Designing a minibinder against NifX

The surface covered by this binder lies on the bacterial nitrogen fixation protein NifX. At its center are strands bearing mostly nonpolar side chains. On one side is a helix with small residues, an isoleucine and lysines, and on the other are helices and a proline-rich loop beside a tryptophan.

Target sequence: MKIAFTTSDRIHINAHFGWAREIDVYEISDQGYEFIETLKFEGDLKQDGNEDKVTPKLEALYDCTIVYVSAIGGTAAAKLIKKGVTPVKAKSEQDKIVDVLDKLVQTLKGSPPPWLRKALQQKPSSFEDDLEEETVV

Starting binder, a helical protein of 83 residues: HSVEDELLELVLFLVRAFGPEQGVTIAAAEISRTYGDPEKVYFDEEFKRLIRELVEALERGASDEEKREIIRRMVEVARRLRQ

Structure prediction before any mutation:
């Protein structure tokens, strides 16, 4: 499962989705988490001409299940949700990426319901019942 | 199990994992995508109100019956906005 974080310091979830120049991506499972990459974007305050600044982020995040943000506009959020990426607002800009990841790893060890696994895997993934079946049996 | 029972299990799991506000946000996104068009459902004022109502019910420890009813109404709103 891929989970993304809008960040300016690679530690805190402290960037607005529309303005974020960097998005850190992690792979996560019940075995732990691994940093994959930092996605980089041109973070303009104002859209000049007809260029859509949200679409590049939507395209880059298509295989992520969740994106943590400090804030996001409703239009961008709805577009993410339609593509199967759930935006989640951090409680504060002081929230740490590793604290979220640590809690998620422990939750995934708790054997989430099958419906949840499918929802979290609607991106290209092999984290579905086939992998769990091999592990559980 | 009813749809509401299965969705309540999802909500409770996500709330345990992410807390009430974030957990309900994820569950609501899944409901909107599964039963409706998220671009319509996410902007609907009744759906937004039901999200807040579910978070408040979870924070005060409301009965499973009350939480299922809120979830049922969320699904109902999403289904009306499927077109």
């Amino acid at each position: 499962m891929k989970i993304a974080f809008t960040t300016s310091d690679r530690i805190h979830i402290n960037a607005h989705f529309g303005w974020a120049r960097e998005i850190d991506v992690y792979e996560i499972s019940d075995q732990g988490y691994e940093f994959i990459e930092t996605l980089k974007f041109e973070g303009d305050l104002k859209q000049d001409g007809n260029e859509d600044k949200v679409t590049p982020k939507l395209e880059a995040l298509y295989d992520c299940t969740i994106v943590y943000v400090s804030a996001i506009g409703g239009t961008a959020a709805a577009k993410l949700i339609k593509k199967g990426v759930t935006p989640v607002k951090a409680k504060s800009e002081q929230d740490k990426i590793v604290d979220v990841l640590d809690k998620l790893v422990q939750t995934l060890k708790g054997s989430p319901p099958p419906w949840l696994r499918k929802a979290l895997q609607q991106k290209p993934s092999s984290f579905e019942d086939d992998l769990e079946e091999e592990t559980v049996v | 199990h009813s749809v509401e029972d299965e969705l309540l299990e999802l909500v409770l799991f996500l709330v345990r994992a992410f807390g009430p506000e974030q957990g309900v946000t994820i569950a609501a996104a899944e409901i909107s995508r599964t039963y409706g068009d998220p671009e319509k459902v996410y902007f609907d004022e009744e759906f937004k109100r039901l999200i807040r109502e579910l978070v408040e019910a979870l924070e005060r420890g409301a009965s499973d019956e009350e939480k299922r009813e809120i979830i049922r109404r969320m699904v109902e709103v999403a289904r009306r906005l499927r077109q």

Every structure and effect described here is predicted, and none comes from a measurement.

In the starting model, binder helix 1 lies across the target from Trp115 to Ile66, helix 2 crosses the strand carrying Thr86 and Val88, and helix 3 meets the stretch from Gly74 to Lys82. Each variant is made from, and compared with, the best design so far, called the parent sequence.

Variant 1. A17G/R33V changes the binder's Ala17, which rests against target Thr107, and Arg33, which lies on Gly84 and hydrogen bonds to the backbone of Ile81. The pair is disfavored by the calculation. Gly17 only grazes target Lys103 and Thr107, and Val33 hardly reaches Ile81 and Lys82, although binder Phe13 gains a contact with Ser111. Both new side chains are probably too short, and valine cannot supply the hydrogen bond.

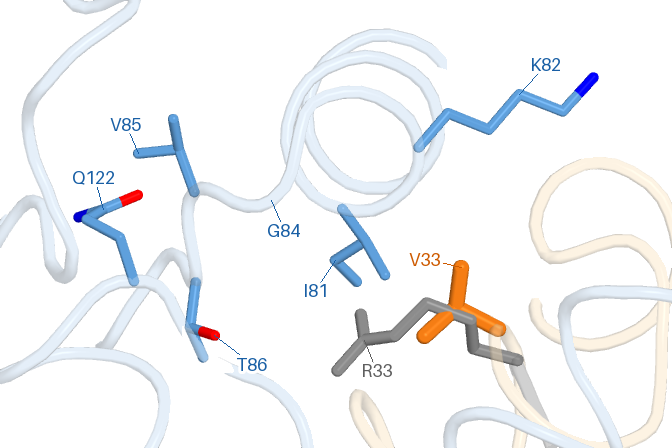
R33V near target Ile81, Lys82 and Gly84, with the old side chain in gray, the new one in orange and target residues in blue. Only one of the repeated predictions is pictured each time, with dashes for its possible hydrogen bonds; the text goes by what most predictions agree on, which may be fewer bonds.

Variant 2. R33Y/E39K replaces the same arginine along with Glu39 of binder helix 3, which touches target Ala78 and forms a salt bridge with Lys82. This is predicted to be strongly deleterious. No reliable placement of the binder emerges, so the new contacts are unknown. Plausibly, tyrosine cannot reproduce the arginine's backbone hydrogen bond, while lysine turns an attraction to Lys82 into a repulsion.

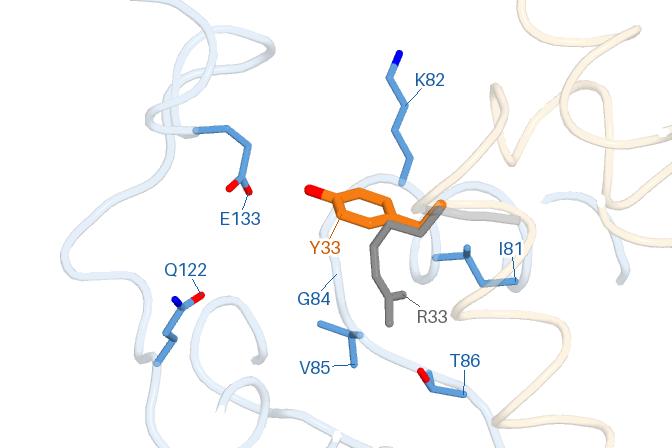
R33Y beside target Ile81, Lys82, Gly84 and Thr86.

Variant 3. L10H/A29G alters two nonpolar contacts, binder Leu10 with target Trp115 and binder Ala29 with target Ile81. The calculation disfavors it. The binder settles differently, with His10 against Pro113 and Pro114 and Gly29 scarcely meeting Ile81. Elsewhere on the binder, Phe13 trades Leu116 for Ser111, Ile26 reaches Trp115 and Arg33 reaches Lys82. These additions apparently do not make up for the lost packing, and glycine may also loosen helix 2.

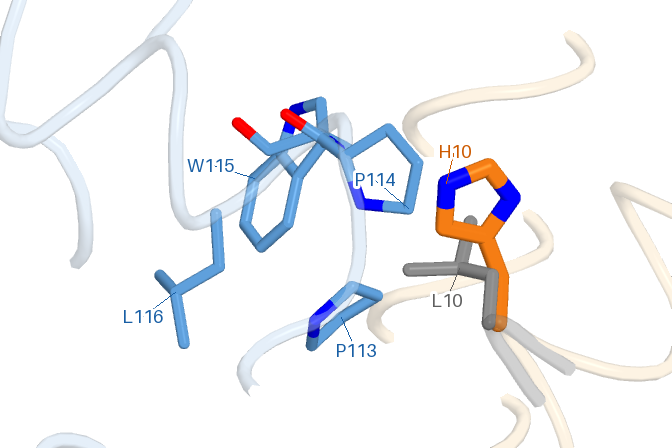
L10H with target Pro113, Pro114, Trp115 and Leu116.

Variant 4. In L7K/P38Y, binder Leu7 has no lasting target contact, while Pro38, at the start of helix 3, sits against target Ile81 and Lys82. The variant is strongly disfavored, and the complex cannot be modelled with confidence. A tyrosine may be too bulky for the space that proline fills, though the lysine could also contribute.

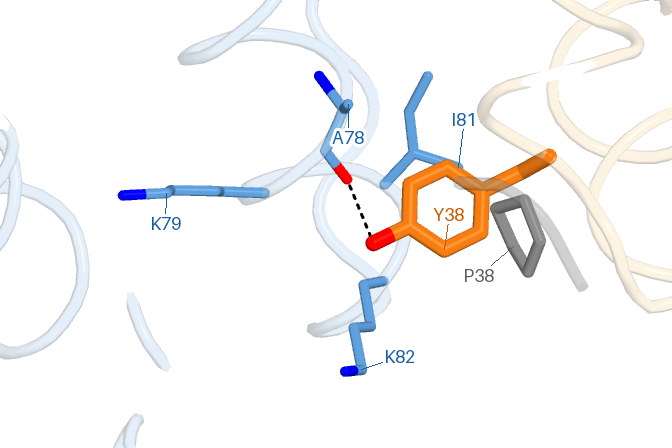
P38Y next to target Ala78, Lys79, Ile81 and Lys82.

Variant 5. Q22I/M74L changes Gln22 of binder helix 2, which touches target Val88 and hydrogen bonds to Tyr68 and the backbone of Lys89. Met74, in helix 5, has no regular partner on the target. The replacements are predicted to be deleterious. Ile22 keeps the Val88 contact but makes neither hydrogen bond, Leu74 stays off the interface, and binder Leu14 picks up Trp115. The missing hydrogen bonds are the likeliest cost.

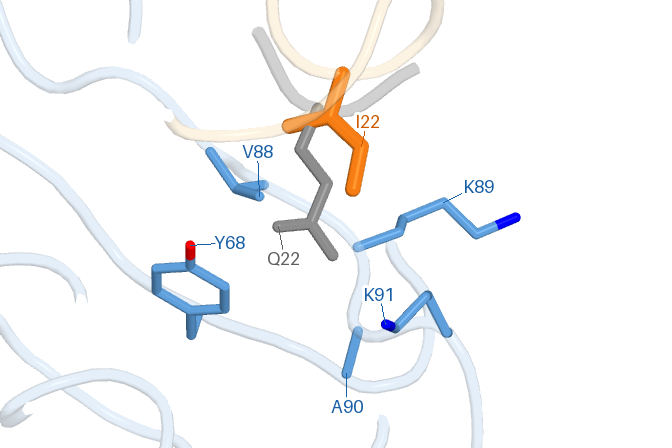
Q22I among target Tyr68, Val88 and Lys89.

Variant 6. L7I/A29E combines a conservative replacement of binder Leu7, which makes no steady contact, with a change to Ala29, the neighbor of target Ile81. It is disfavored by the calculation. Ile7 remains unengaged, while Glu29 touches both Ile81 and Pro87. Reaching more of the target need not help: a carboxylate between nonpolar side chains probably loses water without gaining a partner.

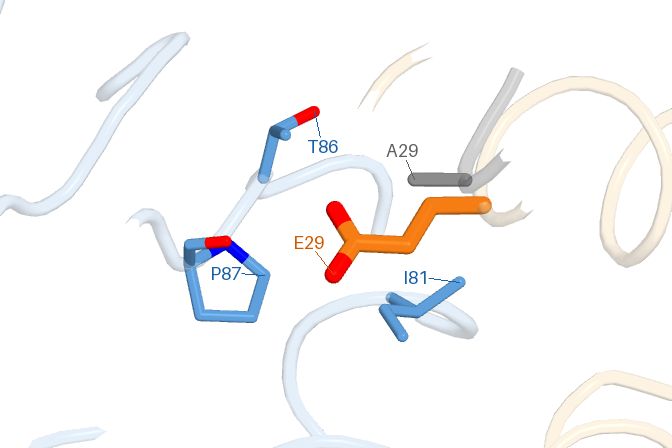
A29E facing target Ile81, Thr86 and Pro87.

Variant 7. A17Q/T25R lengthens two binder side chains, Ala17 against target Thr107 and Thr25, which just brushes Pro87. The predicted effect is strongly deleterious. The model gives no dependable binding arrangement, so crowding at either site is only a guess. Variants with a smaller and a larger residue at position 17 have now both lost ground, each alongside a second replacement.

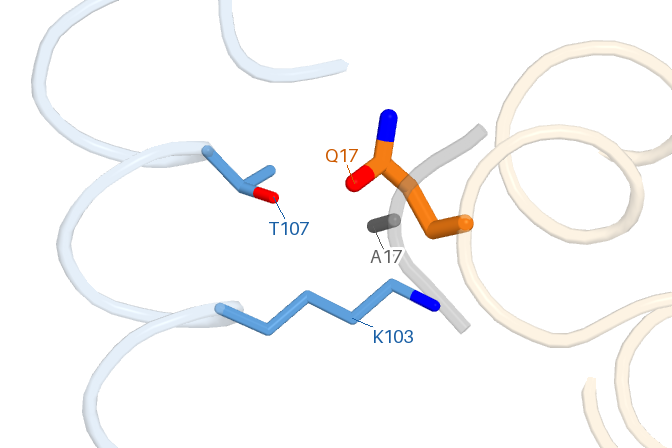
A17Q near target Lys103 and Thr107.

Variant 8. Q22V/K40E replaces the binder glutamine that hydrogen bonds to target Tyr68 and Lys89, and reverses the charge of binder Lys40, which has no persistent contact. The calculation disfavors the combination. Val22 retains only Val88, and Glu40 finds no partner. The binder moves, bringing its Arg33 against Lys82 and its Pro38 against Ala78, while Glu39 loses its packing with Lys82. As with isoleucine, a nonpolar residue at position 22 seems a poor substitute for the amide.

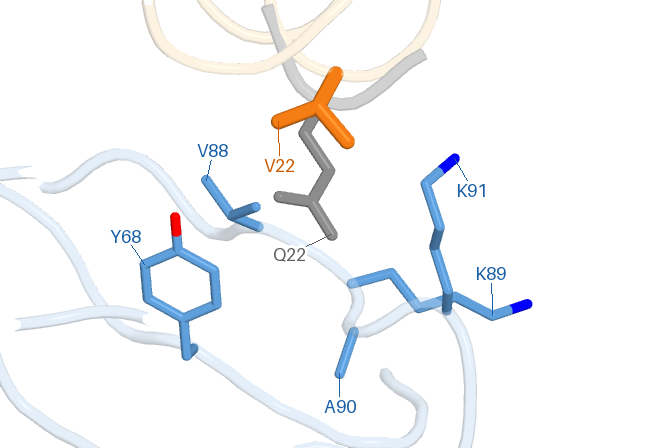
Q22V with target Tyr68, Val88 and Lys89.

Variant 9. L7M/E39K changes the binder's noncontacting Leu7 and its Glu39, the salt bridge partner of target Lys82. The variant is predicted to be deleterious. Met7 does not engage the target, but Lys39 puts a positive charge near Lys82, and the salt bridge from binder Asp37 disappears as well. Repulsion probably disturbs the whole charged cluster.

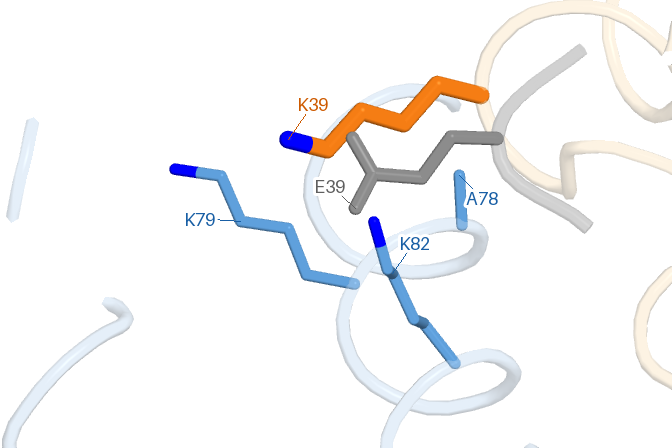
E39K beside target Ala78, Lys79 and Lys82.

Variant 10. F18R/E39Q replaces binder Phe18, which nestles among target Ile66, Tyr68 and Leu104, and neutralizes Glu39 opposite Lys82. It is strongly disfavored by the calculation, which finds no trustworthy complex. Burying arginine in a hydrophobic patch is expected to be costly, and glutamine cannot form the salt bridge, but the two effects cannot be separated.

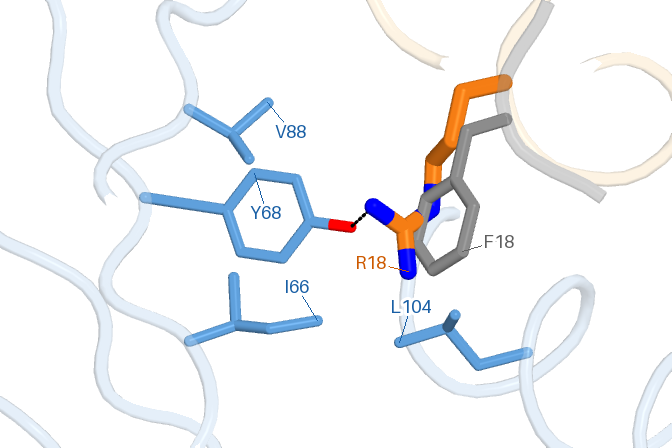
F18R among target Ile66, Tyr68, Val88 and Leu104.

Variant 11. L8K/F43K puts lysines in place of binder Leu8, which has no steady target contact, and Phe43, which lies over target Gly74 and Thr75. The pair is predicted to be beneficial, and both replacements enter the parent sequence. The binder adjusts its position, yet neither lysine holds a contact with the target, so the contacts do not explain the gain. One possibility is that a charged residue suits the binder's own surface at one of these sites.

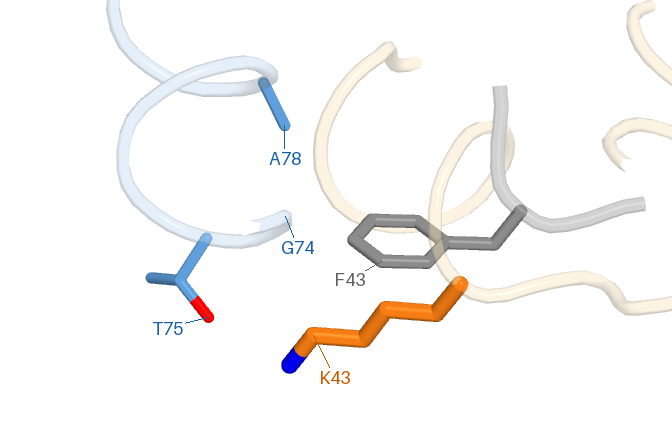
F43K near target Gly74, Thr75 and Ala78.

Variant 12. P38D/Y42F changes two residues of binder helix 3. In the new parent sequence, Pro38 touches target Ala78, Ile81 and Lys82, and Tyr42 touches Ile81. The variant is predicted to be strongly deleterious, and the binder's placement becomes uncertain. Since phenylalanine keeps the aromatic ring, the proline is the likelier cause. Its compact, nonpolar shape may be hard for either aspartate or tyrosine to imitate, though a role for the Tyr42 hydroxyl remains possible.

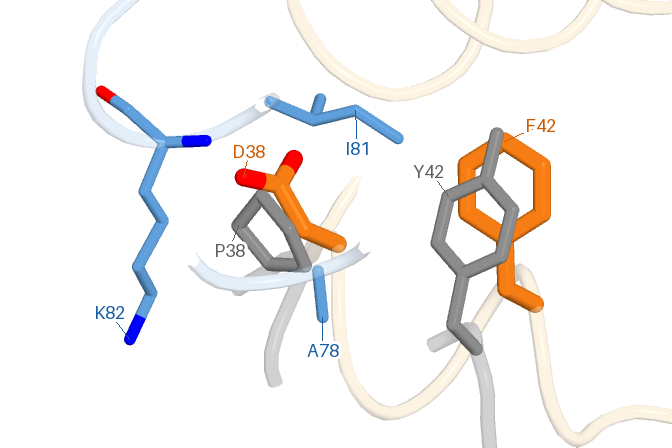
P38D/Y42F with target Ala78, Ile81 and Lys82.

Variant 13. F18L/I26M exchanges hydrophobic residues at the center of the interface, where binder Phe18 now meets target Ile66 and Leu104, and binder Ile26 meets Thr86 and Val88. The calculation strongly disfavors it. The binder is displaced, and Leu18 only skims Tyr68 and Leu104, while Met26 keeps the isoleucine's partners and adds Ile66. Taken with the arginine variant, this suggests that position 18 needs the size and shape of a ring as well as nonpolar character.

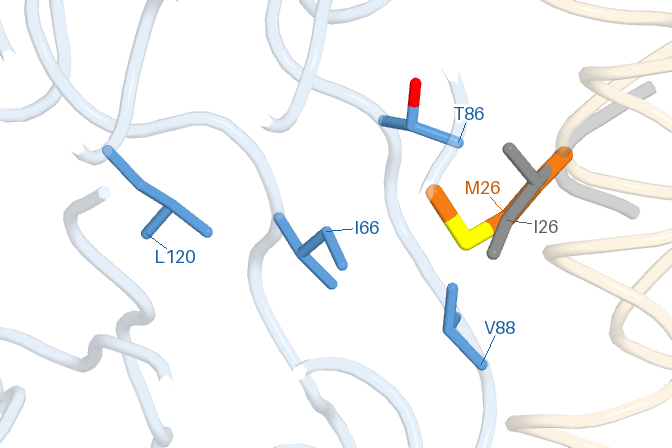
I26M against target Ile66, Thr86 and Val88.

Variant 14. K43F/I51E returns phenylalanine to binder position 43 and places glutamate in helix 4. Neither Lys43 nor Ile51 has a stable target contact. The variant is strongly favored by the calculation and becomes the parent sequence, with Lys8 retained. Phe43 lies on target Gly74 and Ala78, binder Tyr42 gains Gly74, and binder Gln22 rests against Tyr68 and recovers its hydrogen bond to it. Small target residues plausibly leave room for a flat ring. Glu51 stays off the interface and may help through the binder's own fold or charge, so neither replacement can take sole credit.

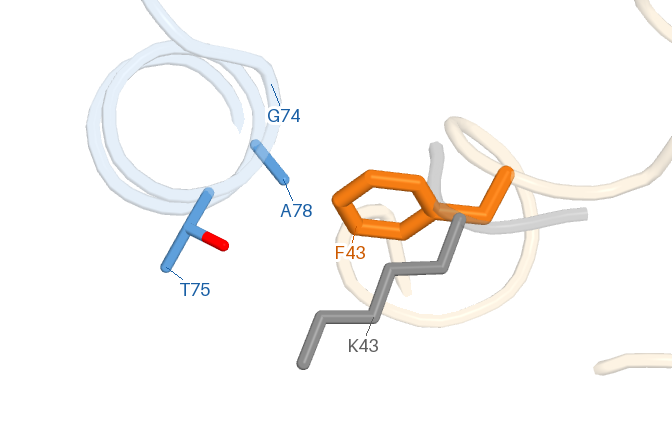
K43F near target Gly74, Thr75 and Ala78.

Variant 15. L10A/I31A trims binder Leu10, which leans on target Trp115, and Ile31, which has no consistent target contact. The predicted effect is strongly deleterious. Ala10 still touches Trp115 and adds Leu116, and Ala31 comes just within reach of Trp115, but binder Asp37 loses its salt bridge with Lys82. The alanines probably bury less surface and may weaken the packing between the binder's helices.

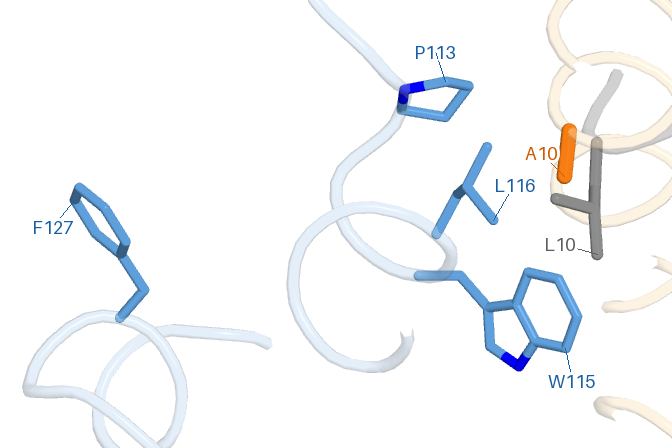
L10A with target Pro113, Trp115, Leu116 and Phe127.

Variant 16. V3P/A28G changes Val3 in binder helix 1 and Ala28 in helix 2, neither in steady contact with the target. It is disfavored by the calculation. The new residues also stay off the interface, yet binder Glu39 loses its salt bridge with Lys82 and Phe43 loses Ala78. Proline and glycine both tend to destabilize helices, so the effect may travel through the binder's fold.

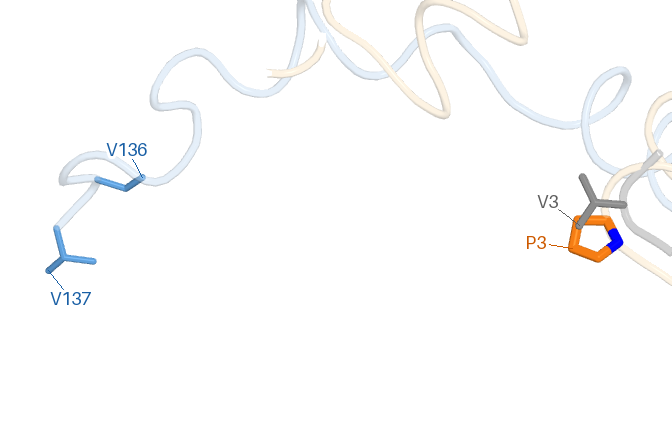
V3P with target Val136 and Val137.

The best design overall is variant 14, which the calculation strongly favors over the start and models with a confident interface. Because Phe43 is removed and then restored, it differs from the start only by L8K/I51E. Neither residue steadily touches the target, so the predicted benefit is presumably indirect.

Final sequence: HSVEDELKELVLFLVRAFGPEQGVTIAAAEISRTYGDPEKVYFDEEFKRLERELVEALERGASDEEKREIIRRMVEVARRLRQ

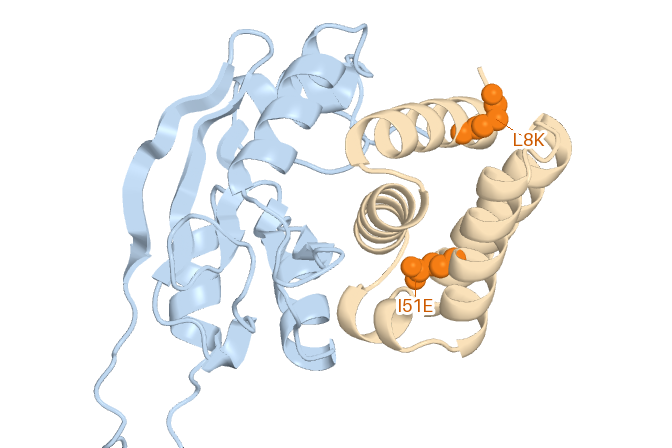
The final complex, with the target in pale blue, the binder in pale orange and the side chains that differ from the start as orange spheres.

The predictions favor a binder with a closely fitted hydrophobic center, although the paired replacements make each preference an inference. Binder position 18 suits an aromatic ring against target Ile66, Tyr68 and Leu104, with Ile26 nearby on Thr86 and Val88. On one flank, binder Leu10 covers Trp115 and Phe13 spans Thr107, Pro112, Pro113 and Leu116, while binder Leu7, Glu30 and Thr34 meet Phe127 in the final model. On the other, binder Pro38 fits against Ile81 and Lys82, and the rings of Tyr42 and Phe43 cover Gly74 and Ala78, though the ring at 43 is absent from one favored variant. Alanine suits the close approaches at binder positions 17 and 29.

Around that center, the predictions favor glutamine at binder position 22 for hydrogen bonds to target Tyr68 and the Lys89 backbone, arginine at 33 beside Ile81 and Gly84, and acidic residues at 37 and 39 for Lys82. Charged residues are favored off the interface at binder positions 8 and 51. The changes to avoid are a positive charge at 39, charged or smaller side chains in the hydrophobic center, a nonpolar residue at 22, loss of the proline at 38, and new glycines or prolines in the helices.